# Side-chain swaps in a nanobody against UPF0301 protein CL436_04265

Target, the bacterial UPF0301 protein CL436_04265: MKYSIKSLLLVAAPELADPNFFRAVLLMVEHNDDGALGLVLNRPMDISAADAVPEWADLLEPPGLVHSGGPVSEGTIVGLGSAPEGGHPCVTPLLGLLGLLDLHSDPGDAPGVTAVRLFAGYSGWSAGQLEVELAVGSWFVLEAQTSDVTTADPEGLWSTVLARQGGLLGQMATYPDDPSLN

Starting nanobody: QVQLQESGGGLVQAGGSLRLSCAASGQTSNIYLVGWFRQAPGKEREFVALILWDNGRTYYADSVQGRFTISRDNAETTVYLQMNSLKPEDTAVYYCAALARSPDRGGLLLAYWGQGTQVTVSS

The two are predicted to dock like this:
């Protein structure tokens, strides 16, 4: 697929009211002819990541909570982590040194991996589904920064990424959480 | 920047056919997809069909599946919507839209819309 949005942000438009994605910011992990997969970055759960994957506890990005990655396969844990300079086999690159972490790896064999964040479930689109949603205006597509993925302010992330763009998108960063309250 | 111009609308009896055209001009090499949307009086605009620019894959709303066909010409600058077996419920203003990459916005997809063309399906 020539025009993939893999490694970009998918940012919910203010009017998107689906509770799974209201004000969501996703990192797109995959986008091809068979569909798309993304992880919601800004929905931490009240679940300790250290309790879920104790062997990785020392490498967790603070505050060490599991994030909801989306409504699909919520019992599945997906990890992101930053590889050291030059990379590491347990991190499949996605955004610079940040990528998909093989949680089956031994952390002792992965020196220099940092900023680990765990996601319960993921967001999925079947073939053509994301393209239709893009065409109807449900999502903005923005460049990602590593700091978006490791956000310390998930409640503010949606506004932050939109404000970064300026212009009309930047104005949307001040929209109320309930668009009907204007 | 992309400019879009629709044509081919009109009045047709139920069961009939029309072909809409969407002529794209400007920076058409940046187009990611072109879609058709429609808006009936008092209703929200709804998706009809789209075509991906790079591989020609097509997708349709359930309400038009099997009746409408989206395509593009060999020059890849005009997109068509062939509408067969038309029903009174298909009466609407039809808009073409393009999503195109914007170099100024670091990979953002920007929407460009045509002015619309009226399709009226009489009983």
């Amino acid at each position: 697929m020539k025009y993939s949005i893999k490694s970009l942000l998918l940012v919910a438009a203010p009017e998107l009211a689906d509770p799974n994605f209201f004000r969501a910011v996703l990192l797109m992990v995959e986008h091809n002819d068979d569909g798309a997969l993304g992880l919601v970055l800004n929905r931490p759960m009240d679940i300790s990541a250290a309790d879920a994957v104790p062997e990785w506890a020392d490498l967790l990005e603070p505050p060490g909570l599991v994030h909801s990655g989306g409504p699909v396969s919520e019992g599945t844990i997906v990890g992101l982590g930053s590889a050291p300079e030059g990379g590491h086999p347990c991190v499949t690159p996605l955004l610079g040194l940040l990528g998909l972490l093989d949680l089956h790896s031994d952390p002792g064999d992965a020196p220099g991996v940092t900023a680990v964040r765990l996601f319960a479930g993921y967001s999925g689109w079947s073939a053509g589904q994301l393209e239709v949603e893009l065409a109807v205006g449900s999502w903005f597509v923005l460049e990602a920064q590593t700091s978006d993925v490791t956000t310390a302010d998930p409640e503010g992330l949606w506004s932050t990424v939109l404000a970064r763009q300026g212009g009309l998108l930047g104005q949307m960063a001040t929209y109320p959480d309930d668009p009907s309250l204007n | 920047q992309v400019q879009l111009q629709e044509s081919g609308g009109g009045l047709v009896q139920a069961g009939g056919s029309l072909r809409l055209s969407c002529a794209a001009s400007g920076q058409t090499s940046n187009i990611y997809l072109v879609g058709w949307f429609r808006q009936a009086p008092g209703k929200e605009r709804e998706f009809v069909a789209l075509i991906l620019w790079d591989n020609g894959r097509t997708y349709y709303a359930d309400s038009v599946q099997g009746r409408f066909t989206i395509s593009r010409d060999n020059a890849e600058t005009t997109v068509y919507l062939q509408m067969n077996s038309l029903k009174p419920e298909d009466t609407a203003v039809y808009y073409c839209a393009a999503l195109a990459r914007s170099p100024d916005r670091g990979g953002l997809l920007l929407a460009y819309w045509g002015q619309g063309t009226q399709v009226t399906v009489s009983s």

The site spanned the target's helical stretch from E131 to V136, strand residues F140 to L142, the N-terminal loop around Y3, and nearby D33, Q165 and L169. Numbering is sequential along each chain, with no antibody scheme, and residues are the binder's unless marked as the target's.

All structures and outcomes here were computed, and none was tested experimentally. Each round was compared with the baseline, the best design up to that point.

## Round 1

Y32D and D54W changed CDR1 and CDR2, where Y32 had rested on target Y3 and D54 on target K2 and Y3. Predicted binding was much weaker, with no reliable pose. Losing a ring and adding bulk beside the target's N-terminus could each have hurt.

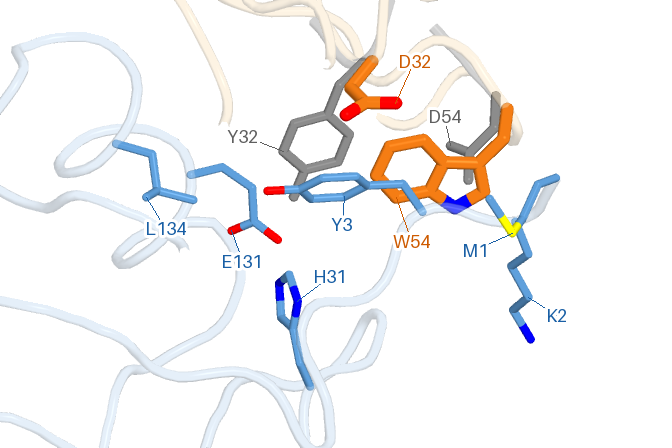
D54W and Y32D near target K2, Y3 and E131, with old side chains gray, new ones orange and target residues blue. Each close-up shows one of several predicted models, with close polar atoms joined by dashes; only those that persist from model to model count as bonds in the text.

## Round 2

Y32R replaced the ring against target Y3, and G106A added a methyl where CDR3 grazed target E143. Modelled binding fell sharply, and the binder could not be confidently placed. Both charged replacements of Y32 had fared badly, suggesting a need for the ring, though neither was tested alone.

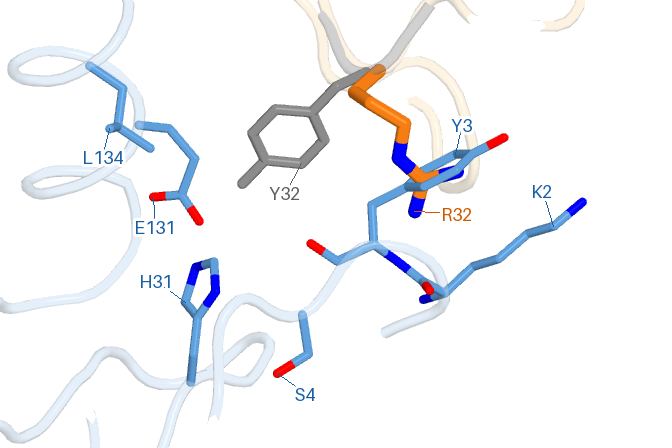
Y32R laid onto the earlier pose, near target Y3, H31 and E131.

## Round 3

P103S and A111E altered CDR3 positions with no lasting target contact. The pair made predicted binding far weaker. In a different pose, E111 lay against target G167 and hydrogen-bonded to the backbone of target L168, while S103 stayed unengaged. The glutamate may have favored a poorer arrangement.

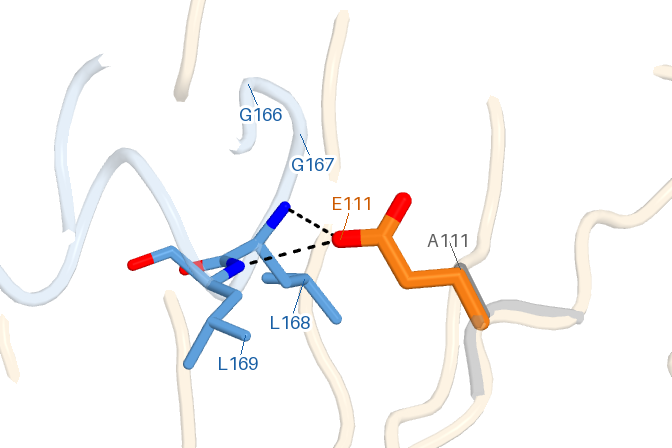
A111E with target G167 and L168, the old binder laid onto the new pose.

## Round 4

N55L removed an amide hydrogen-bonded to target D33, and G107V enlarged a residue that brushed target V141 and E143. Computed binding weakened. V107 reached target L169, but L55, whose side chain cannot hydrogen-bond, only skimmed target D33. S29 and D54 also let go of the target's N-terminal loop, and these losses probably outweighed the gain.

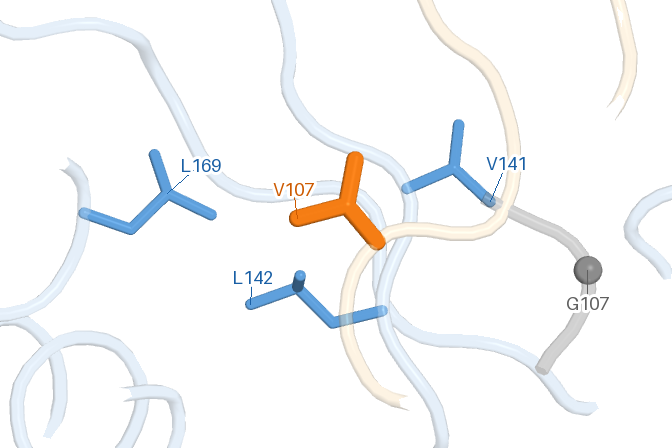
G107V with target V141, L142 and L169, the old binder laid onto the new pose.

## Round 5

L50V shortened a side chain lying on target E131 and V132, while Y59E replaced a ring on target A127 and G128. Binding was predicted to be much weaker, and no dependable pose emerged. Reduced coverage of the helix, or a new negative charge near target E131, could have been responsible.

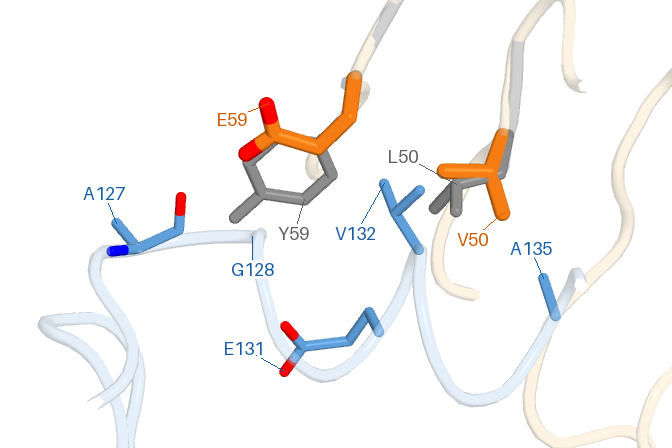
L50V and Y59E laid onto the earlier pose, near target A127, G128, E131 and V132.

## Round 6

Y59R put a positive charge in place of the ring on target A127 and G128, and R105N shortened a residue just reaching target Q165. Again predicted binding dropped steeply, leaving the pose uncertain. A flexible arginine may cover those small residues less well than a flat ring.

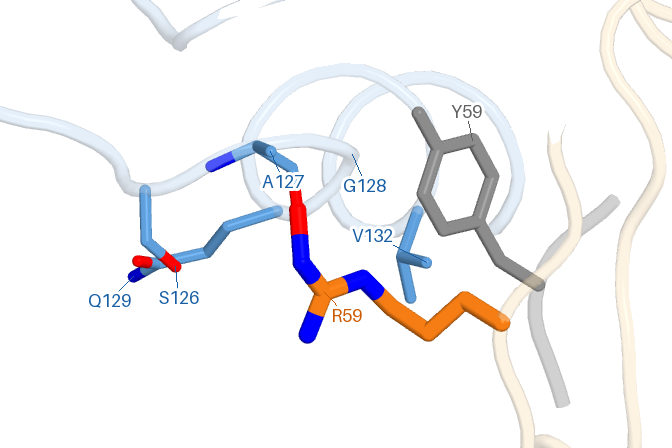
Y59R beside target A127, G128 and V132.

## Round 7

L52N and L99I changed leucines that sat against target E131 and L134, respectively. The result was far weaker modelled binding, without a trustworthy pose. Asparagine gave up nonpolar surface and isoleucine moved a branch toward the backbone, and either might have spoiled the fit on the helix.

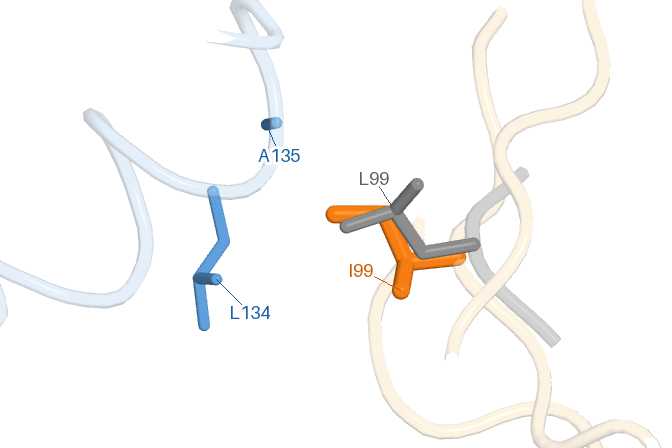
L99I beside target L134 and A135.

## Round 8

L108I reshaped the side chain on target L142, and A111R lengthened one that had no stable contact. Predicted binding was stronger, and this became the baseline.

The pose shifted, with I108 still on target L142 and R111 hydrogen-bonded to the backbone of target A135. R105 gained a bond to the backbone of target Q165, while L33 left target E131. Arginine suits the exposed carbonyls at a helix end, a plausible reason for the gain, although the swaps were not separated.

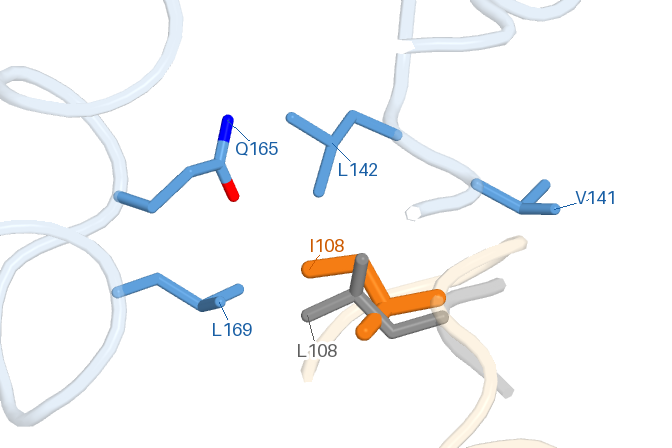
L108I among target V141, L142, Q165 and L169.

## Round 9

I108V and L109V trimmed residues touching target L142 and target Y3 and V141, respectively. Binding came out weaker in the prediction.

V108 touched target L142 and E143, and V109 paired backbones with target V141 but no longer reached target Y3. Y32 gained hydrogen bonds to target H31 and E131, and L33 returned to the latter, while R105 lost its bond. The new polar contacts apparently did not make up for the smaller hydrophobic side chains.

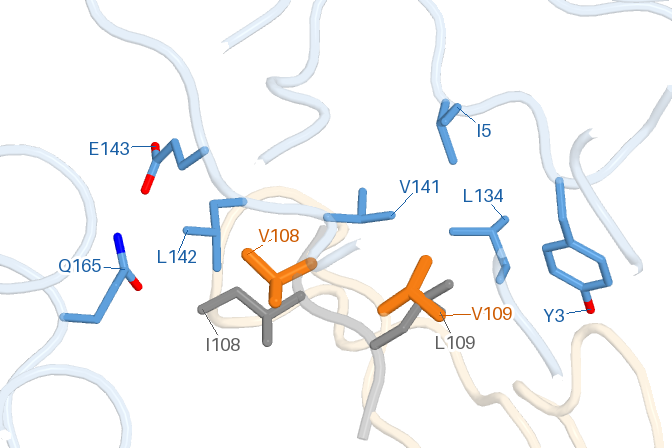
I108V and L109V near target Y3, V141, L142 and E143.

## Round 10

G56D changed a CDR2 residue with no regular contact, and G107Y added a ring where the backbone hydrogen-bonded to target Y3. Predicted binding was essentially unchanged, so the baseline stayed.

D56 remained unengaged. In a shifted pose, Y107 kept the backbone bond, lay across target L8 and V141 to E143, and hydrogen-bonded to target E143. However, I108 lost target L142, F47 lost target V136 and R105 lost target Q165, so gains and losses may have cancelled.

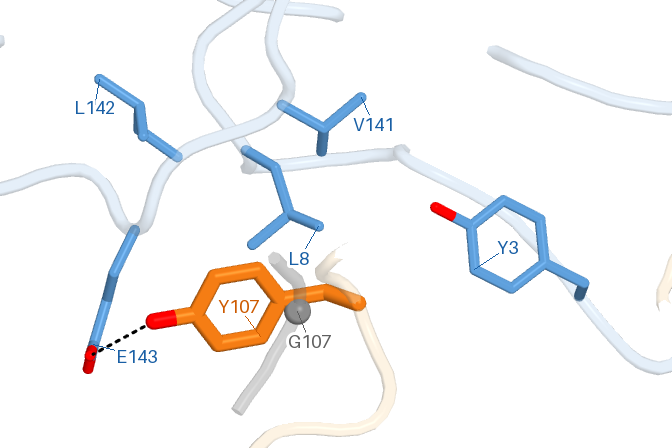
G107Y with target Y3, L8, V141, L142 and E143.

## Round 11

D54N neutralized the acid against target K2, and Y59R again replaced the ring on target A127 and G128. This weakened computed binding. R59 hydrogen-bonded to the backbone of target A127 and touched target G128 and V132, but N54 hardly reached the lysine. Lost charge attraction, the missing ring or both could explain the decline.

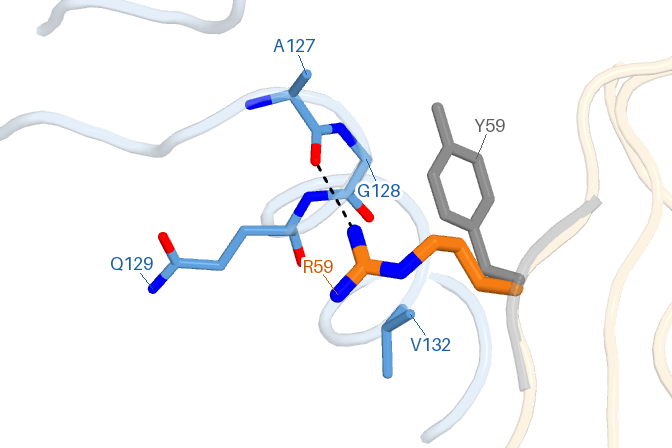
Y59R with target A127, G128 and V132.

## Round 12

G107Y, at the residue backbone-bonded to target Y3, came with R111E, which reversed the charge bonded to the backbone of target A135. Much weaker binding was predicted.

The binder took a different pose, with Y107 on target L134 and A135 and E111 bonded to the backbone of target L168. The resemblance to round 3 pointed to the glutamate, which cannot donate hydrogen bonds to carbonyls as arginine can.

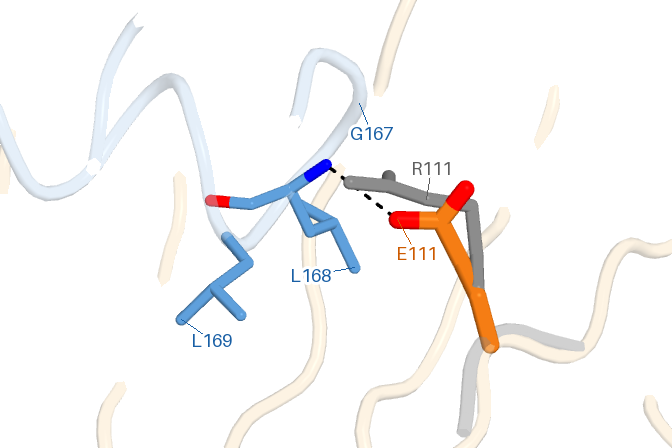
R111E with target G167, L168 and L169, the old binder laid onto the new pose.

## Round 13

V34I enlarged a CDR1 residue without a consistent contact, and G106P stiffened the loop where it grazed target E143. Modelled binding held about level, and neither swap was kept. Neither new residue engaged the target steadily, which fitted the lack of change.

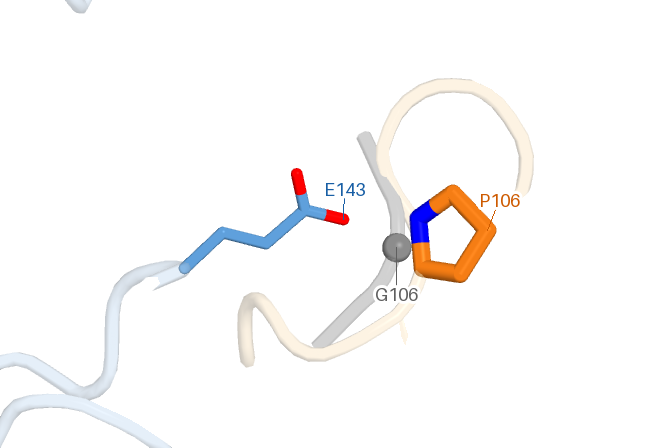
G106P near target E143.

## Round 14

G107Y, again at the backbone contact with target Y3, was paired with L110P, at a position with no persistent contact. Predicted binding strengthened, and both swaps entered the baseline.

The pose shifted, and Y107 settled on target F140, L142 and L169, with a backbone hydrogen bond to target Q165, which R105 released. G106 paired backbones with target E143, and Y32 and L33 met target E131. P110 stayed off the target. Since G107Y had brought no gain with other partners, proline may have shaped the loop to deliver the ring to this hydrophobic patch.

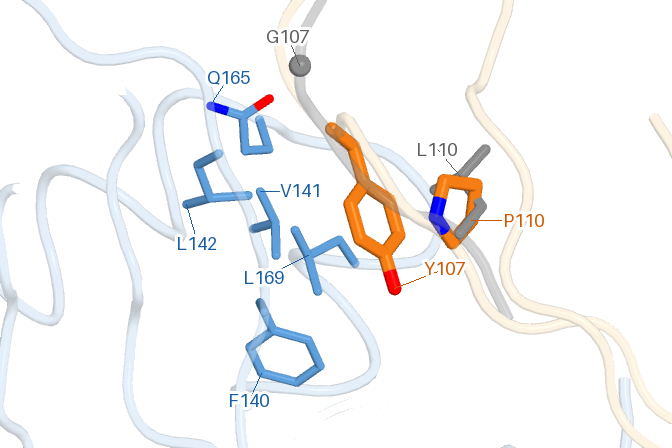
G107Y and L110P with target F140, L142, Q165 and L169, the old binder laid onto the new pose.

## Round 15

L50W enlarged the residue on target V132, and Y107G removed the ring from target F140, L142 and L169. Computed binding became far weaker.

W50 spread over target G128, E131 and V132, but L52 lost target E131. G107 only brushed the patch, and G106 lost its backbone pairing. Uncovering the patch was a likely cost, perhaps compounded by crowding from the tryptophan.

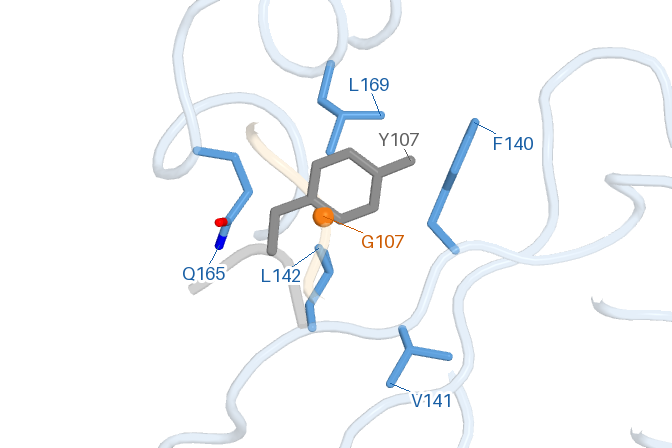
Y107G near target F140, L142, Q165 and L169.

## Round 16

L52Y put a ring against target E131, and Y107W enlarged the one on target F140, L142 and L169. Predicted binding suffered a large drop.

Y52 hydrogen-bonded to target E131. W107 held the patch but lost the bond to target Q165, and F47 left target V136. L99 and R111 gained packing against target A135. These modest changes did not explain so large a fall.

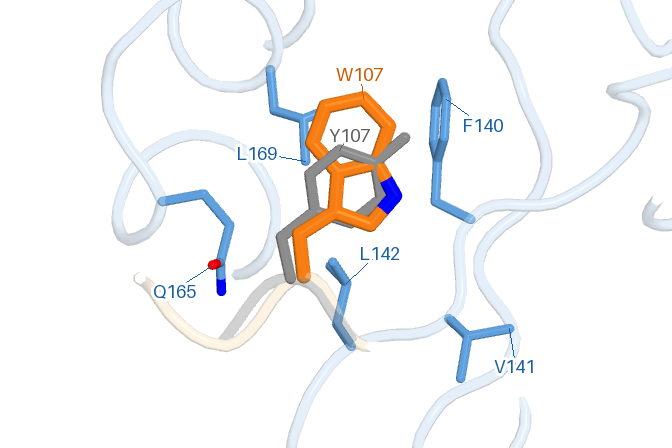
Y107W with target F140, L142, Q165 and L169.

## The best design

Round 14 gave the best design, carrying G107Y, L108I, L110P and A111R. Its predicted binding was far stronger than the starting nanobody's, and its interface was modelled with confidence.

Final sequence: QVQLQESGGGLVQAGGSLRLSCAASGQTSNIYLVGWFRQAPGKEREFVALILWDNGRTYYADSVQGRFTISRDNAETTVYLQMNSLKPEDTAVYYCAALARSPDRGYILPRYWGQGTQVTVSS

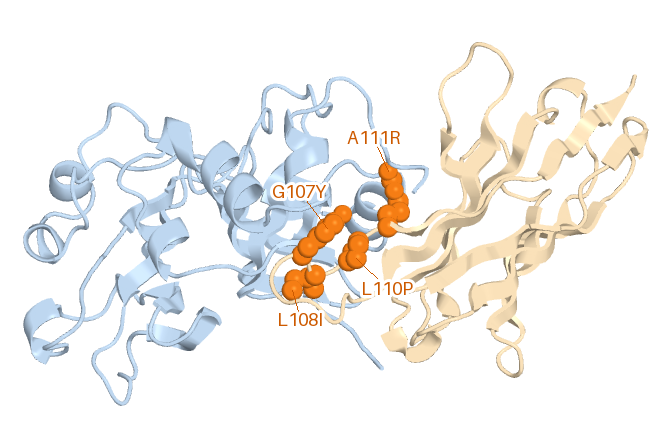
The final complex, with the target pale blue, the binder pale orange and the changed side chains as orange spheres.

## What this target wants

The predictions favored nonpolar coverage of the target helix from E131 to V136, supplied by L33, F37, F47, L50, L52 and L99. Around it, they favored Y32 on target Y3, Y59 on target A127 and G128, an acid at 54 beside target K2, and polar N55 and R57 at target D33.

In CDR3, they favored tyrosine at 107 on target F140, L142 and L169, accompanied by proline at 110. Full-sized aliphatic residues at 108 and 109 lay along the target strand, which also paired with the backbones of G106 and I108. Arginine at 111 bonded to the backbone of target A135 and V136.

The predictions disfavored glutamate at 111, charges at 32 or 59, valines at 108 and 109, and replacements for the leucines at 50 and 52. Every swap was tested in a pair, so these preferences remain inferences.